Scientist: The target is a DinB-like domain-containing protein from Exiguobacterium, possibly just one domain of it. Its sequence is: MAFEEVYLTAIQARFRAVREPAEQALGWLNEEQFHQTLAPDTNSVALLIQHMTNNMTSRWTDFLTTDGEKPDRNRDAEFVDQGHDKETLLTLWNDGWKLVESTLVSLTPDDLERTVLIRGEPHLVVDAIERQLAHYAYHTGQLIFLMKILLGPDFKPLTIPLPHQRH

The starting design, a 79-residue minibinder, is: MSFEELVERMLDIMSGGEPDDDDVFYDAENALKIALTLPPELAEELLRLQFTGAAEYYGVEFDEEAFEEFLEAFRERRQ

The predicted pose of the binder on its target:
């Protein structure tokens, strides 16, 4: 198996490993907890979901053929609570991750050395992918920290699945 | 040290001079605001998480000495 095929399989599993623990904990929150903040004008779970999913839409829509920073992205709106209920926030979360995962599945080995633009700057596809893995791992860390505080004793041990690899 | 000066020190340590698409500034402010409301031990745990996570994301080596110097300034501000 060529290295590129091994990498594409491994990176898909890495993104799922980032998604799944945070998604499990999101299921434990009630409606109020999605919007609760620990200090004035700080992130709620809702704001983090809004930011992450707007980033996903920008970076991963037409990933190989358009700039990773779409001209109509409204970054300021990402940090204003839009008042979404739990069902809507989970739909945004799932749709954003579906876009990421379907894009990764669509990539071929030859795509990994291609160049894409992000804010007009060239990046190898592999670099663009790794940036987003690190970015989502970073924000899911923030989500989990916040949710541990919000849930307190209701925060249960997380499972970290290895979905398609025999472990 | 003022809130703004602490944020600037956070940015220097977190990003190594290669800012993302605005996340680093917003994340630094957010983490500092929360940390100022938490009990000291939990606040310092949040800040360590913030700095180490950002260093990993931006591909910079986490500077333990700079972090400890930041914590001294943070503790002085809390007084």

Where does it sit?

Colleague: Against target helices carrying His51, Arg75, Phe79 and the stretch from Arg131 to Ile149, and beside the target loop from Leu38 to Asn43. All structures and binding changes here are computed, not measured.

Scientist: What does the binder mutant D21N/Y57F do?

Colleague: It is predicted to be tolerated, with no real gain, so the starting design remains the current lead. Neutralizing binder loop residue 21 removes salt bridges to target Arg75 and Arg119. In helix 3, Phe57 keeps tyrosine's packing on target Ala134 and His135, but not Arg131.

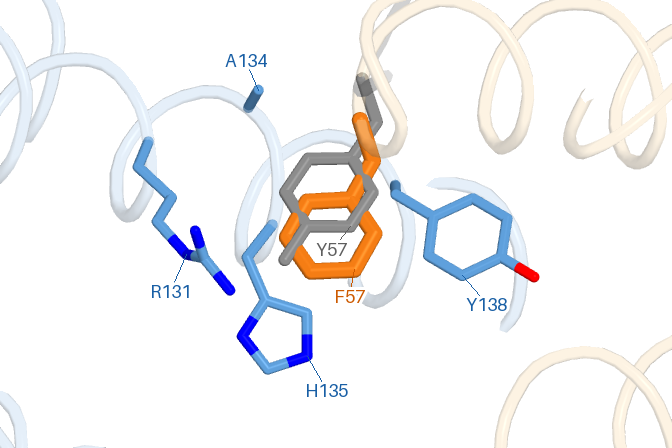
Y57F beside target Arg131, Ala134 and His135, with the old side chain gray, the new one orange and target residues blue. Here and below, any dashes link polar atoms that lie close in one sampled model; the text follows the consensus of the predictions, so the two can differ.

Scientist: And Y26V/L46I, in helices 2 and 3?

Colleague: The calculation strongly disfavors it. Binder Tyr26 hydrogen-bonds to target Asn43 and packs on Phe79, while binder Leu46 rests on target Phe145. The mutant has no reliable placement, so blame is uncertain, though valine lacks tyrosine's reach and polar group.

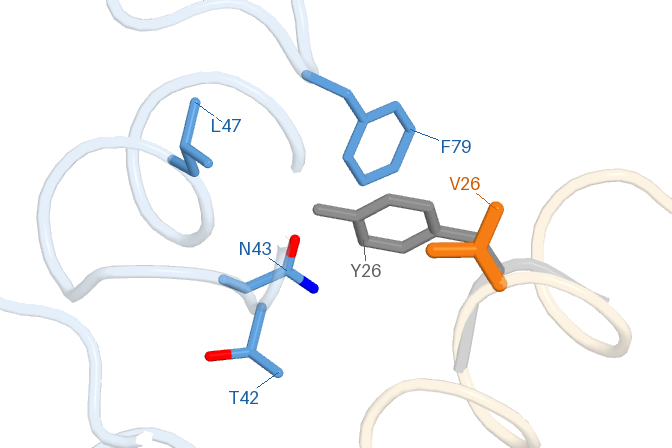
Y26V near target Asn43 and Phe79.

Scientist: What about I34Y/A54N?

Colleague: Predicted binding is much weaker, again without a trustworthy pose. Binder Ile34 normally packs on target Leu38 and Thr42, and binder Ala54 on target Tyr138. Either larger, more polar replacement might crowd its spot.

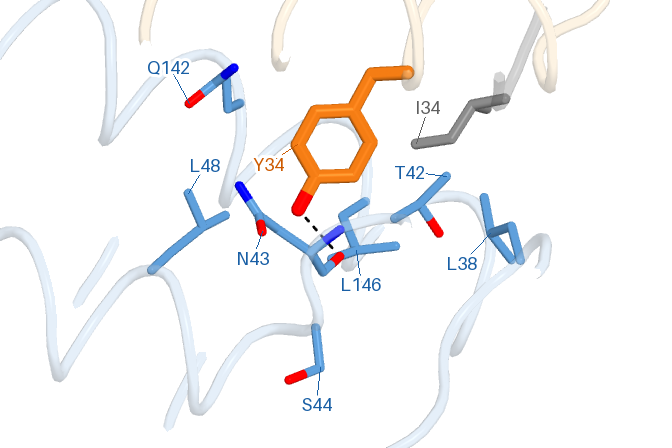
I34Y near target Leu38, Thr42 and Asn43.

Scientist: How does Y26H/L42Q fare?

Colleague: It outperforms in silico and becomes the current lead. Binder His26 retains the hydrogen bond to target Asn43 and ring packing on Phe79. Binder Gln42, like the leucine, only grazes target Phe145 and Ile149. These contacts don't explain the gain.

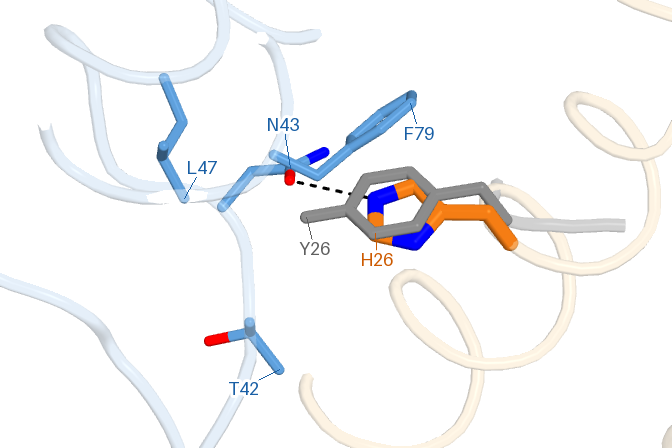
Y26H beside target Asn43 and Phe79.

Scientist: What of D23E, in helix 2?

Colleague: It is predicted to improve binding and is kept. In the current lead, binder Asp23 forms a salt bridge with target Arg75. Glutamate instead hydrogen-bonds to target His51, His135 and His139, packing on His51. Its extra methylene probably brings the carboxylate within reach of the whole cluster.

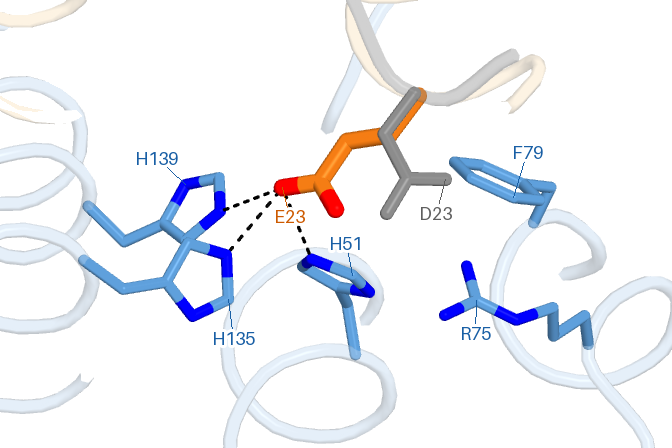
D23E with target His51, Arg75, His135 and His139.

Scientist: And Y57D?

Colleague: That is disfavored by the calculation. Binder Asp57 hydrogen-bonds to target His135 and touches Tyr138, but gives up Arg131, and binder Glu23 loses its own bond to His135. The acids may compete, and a ring probably covers this surface better.

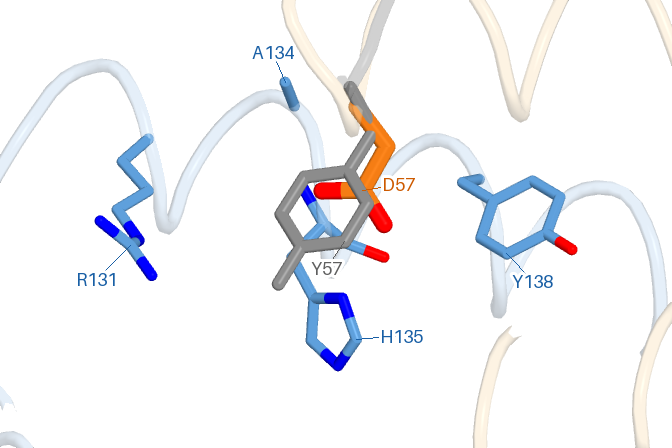
Y57D near target Arg131, His135 and Tyr138.

Scientist: What happens with D22F/E23D?

Colleague: The mutant underperforms in silico. Binder loop residue 22 goes from brushing target Arg75 to packing on Tyr138 and His139, but the shortened binder Asp23 holds no stable contact. The new packing apparently cannot replace the histidine bonds.

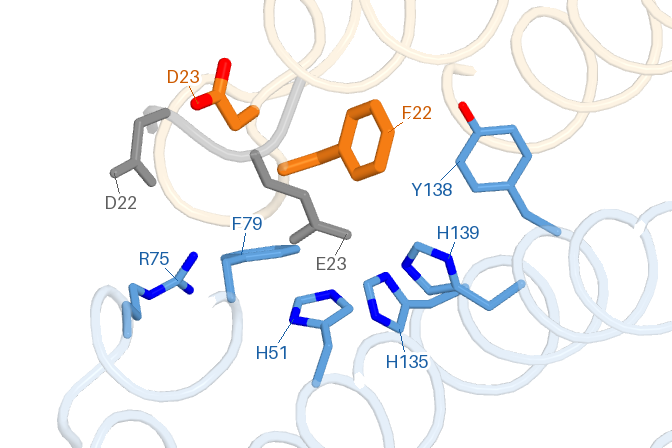
D22F and E23D among target His51, His135, Tyr138 and His139.

Scientist: How about T37V/Q50E?

Colleague: Predicted binding is stronger, making this the current lead. Binder Val37 packs on target Ala39, which threonine hardly reached. In helix 3, Glu50 keeps glutamine's hydrogen bonds to target Tyr138 and Gln142 and adds packing on Gln142, although binder Asp27 loses its bond to Tyr138. Either mutation could be responsible.

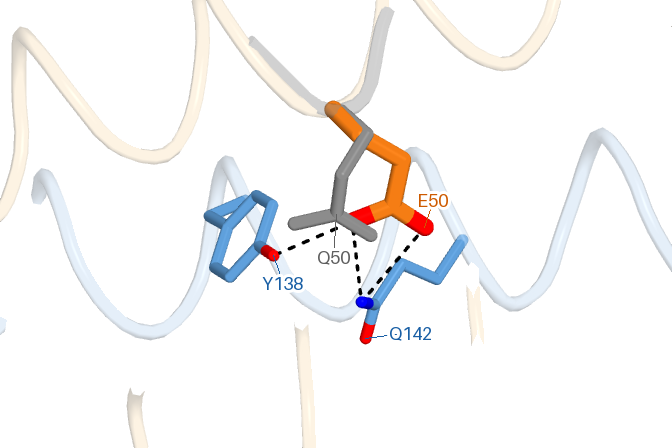
Q50E beside target Tyr138 and Gln142.

Scientist: And D27N/N30S, both in helix 2?

Colleague: The pair is predicted to be advantageous and is carried forward. Binder residue 27 trades packing on target Tyr138 for hydrogen bonds to Asn43 and Gln142, plausibly because an amide can both donate and accept. The smaller binder Ser30 stops packing on target Asn43 but still bonds to its backbone and touches Thr42.

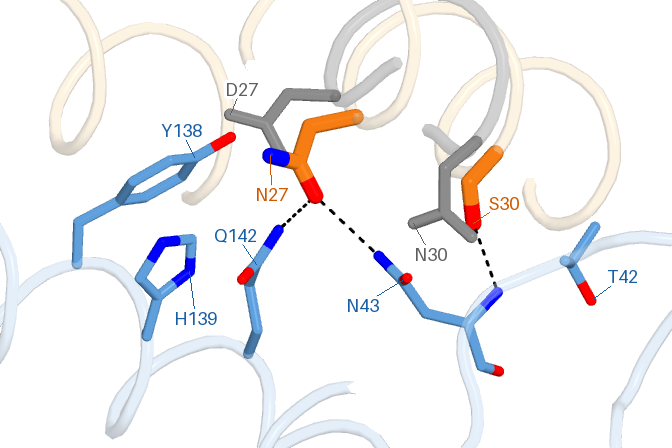
D27N and N30S near target Thr42, Asn43 and Gln142.

Scientist: What does D20T/S30A do?

Colleague: It is predicted to impair binding severely. Binder loop residue 20 loses only a glancing contact with target Arg119. Binder Ala30, lacking a hydroxyl, drops the bond to the target Asn43 backbone, and binder Asn27 lets go of target Gln142. The hydroxyl is the likelier cause, though it isn't isolated.

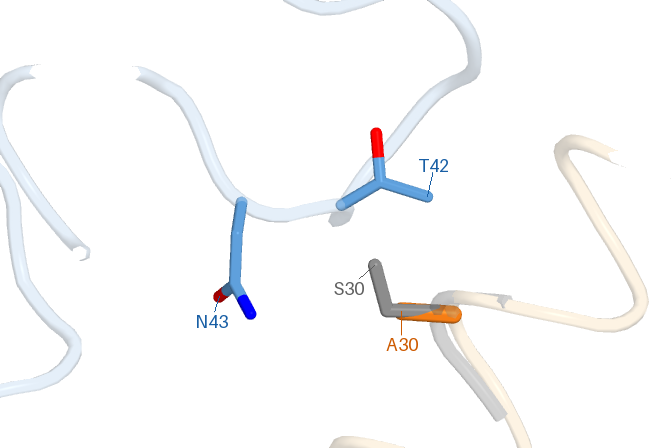
S30A beside target Thr42 and Asn43.

Scientist: And E23D/N27D?

Colleague: Predicted binding is weaker. Binder Asp23 exchanges its histidine hydrogen bonds for a salt bridge to target Arg75, landing near the like-charged target Glu78. Binder Asp27 holds target Asn43 but loses Gln142. Both changes thin the polar network.

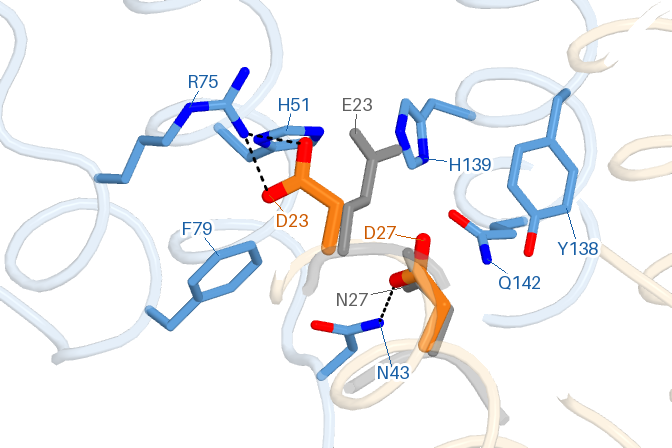
E23D and N27D with target Asn43, His51, Arg75 and Gln142.

Scientist: What about V37F/E56W?

Colleague: The calculation disfavors it. From marginal positions, binder Phe37 now packs on target Ala39 and Pro40, and binder Trp56 on target Ala134 and Ala137. However, binder Leu49 leaves target Phe145, so the bulk may be shifting helix 3.

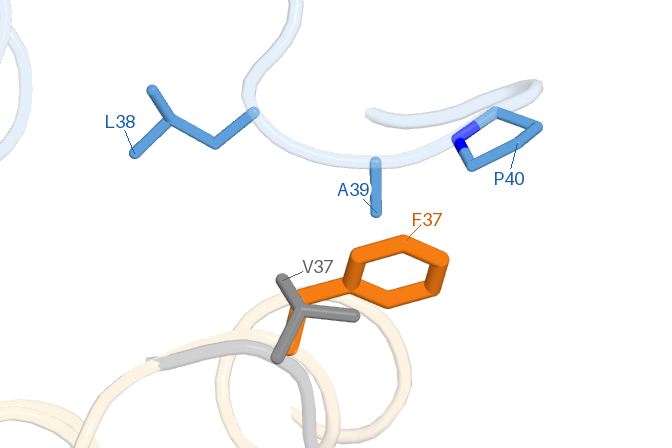
V37F near target Ala39 and Pro40.

Scientist: How does I34M/L49I compare?

Colleague: Predicted binding is essentially unchanged, and the current lead stays. Binder Met34 still packs on target Leu38 and Thr42, and binder Ile49 on target Gly141 and Phe145. Similarly sized hydrophobic side chains seem to serve equally well.

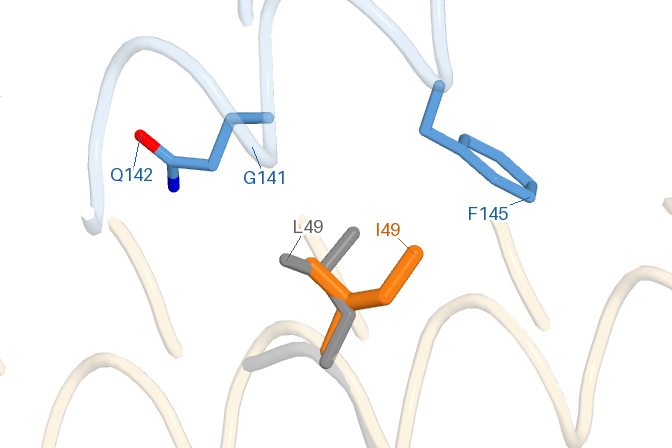
L49I beside target Gly141 and Phe145.

Scientist: And H26M/E50D?

Colleague: It underperforms badly in silico. Binder Met26 packs on target Phe79 but lacks the hydrogen bond to Asn43. The shorter binder Asp50 keeps its bond to target Gln142 but loses the one to Tyr138. Binder Glu23 and Asn27 also lose bonds, to target His139 and Gln142 respectively, suggesting an interdependent network.

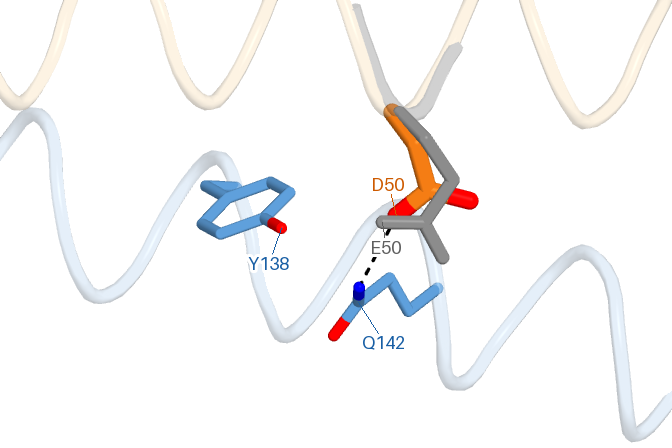
E50D beside target Tyr138 and Gln142.

Scientist: What of K33R, in helix 2?

Colleague: It is predicted to be tolerated but no better, so it isn't kept. Arginine packs on target Thr42 just as lysine does, consistent with both being long and positively charged.

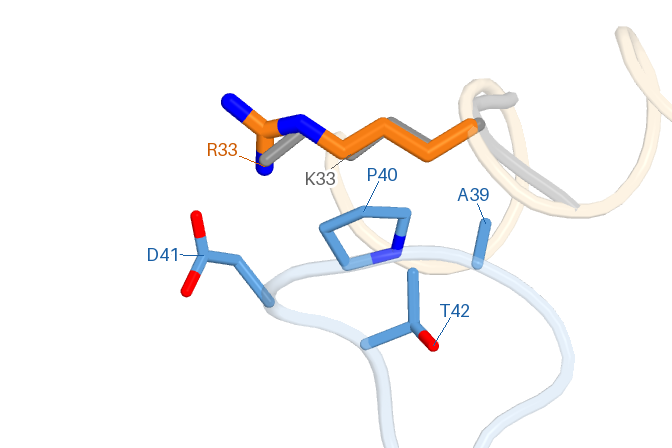
K33R near target Pro40, Asp41 and Thr42.

Scientist: And E50Y/G53W, in helix 3?

Colleague: That is predicted to be highly damaging. Both rings pack on target Tyr138, which glycine scarcely met. But binder residue 50 loses its hydrogen bonds to target Tyr138 and Gln142, and binder Asn27 also loses Gln142. Aromatic packing seems a poor substitute here.

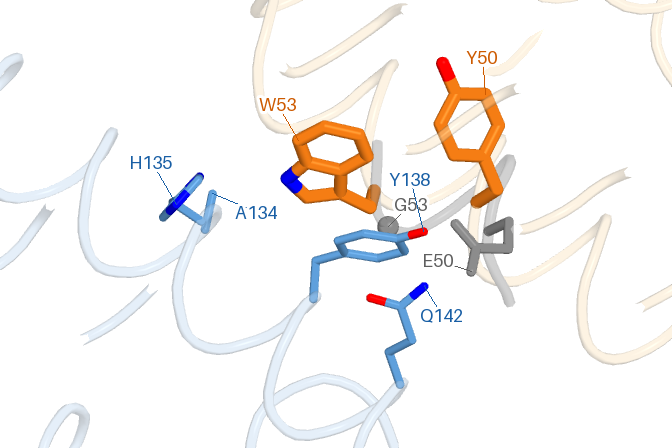
E50Y and G53W around target Tyr138 and Gln142.

Scientist: How does K33N/L38P do?

Colleague: Predicted binding is far weaker, and no convincing pose emerges. The mutations replace binder Lys33, against target Thr42, and binder loop residue Leu38, against target Phe145. Asparagine may be too short, or proline may distort the turn between helices.

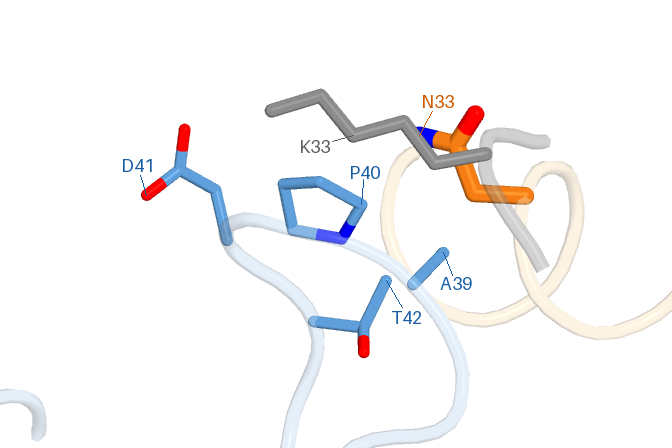
K33N near target Asp41 and Thr42.

Scientist: Which design is best overall?

Colleague: The current lead, D23E/Y26H/D27N/N30S/T37V/L42Q/Q50E. Its modelled interface is confident, and its predicted binding is far stronger than the starting design's. Its sequence is: MSFEELVERMLDIMSGGEPDDDEVFHNAESALKIALVLPPEQAEELLRLEFTGAAEYYGVEFDEEAFEEFLEAFRERRQ

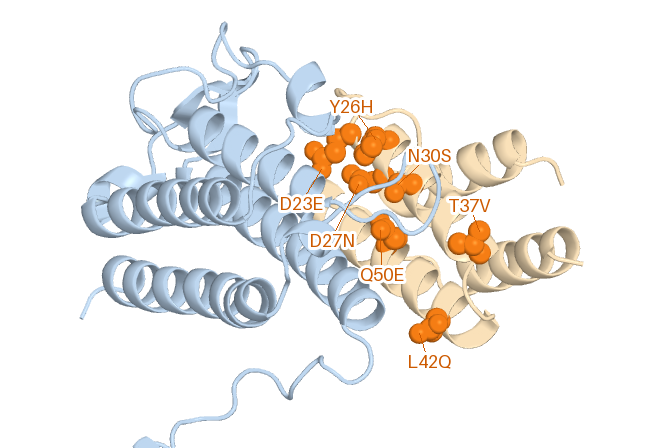
The final complex, with the target pale blue, the binder pale orange and side chains differing from the start as orange spheres.

Scientist: So what does this target want from a binder?

Colleague: The predictions favor a polar network with the right reach. Binder Glu23 engages target His51, His135 and His139, and binder Glu50 holds target Tyr138 and Gln142. An amide at binder position 27 links target Asn43 and Gln142, while a hydrogen-bonding ring at 26 and serine at 30 also secure Asn43.

Around that network, they favor moderate hydrophobic side chains: binder position 34 against target Leu38 and Thr42, and binder positions 38, 46 and 49 against target Phe145. Lysine or arginine suits binder position 33, and an aromatic ring suits 57.

They argue against shortening either glutamate, removing the hydrogen-bonding groups at 26 or 30, adding bulky rings at 34, 37, 50, 53 or 56, and proline at 38. Those warnings come from paired mutations, so individual blame remains an inference.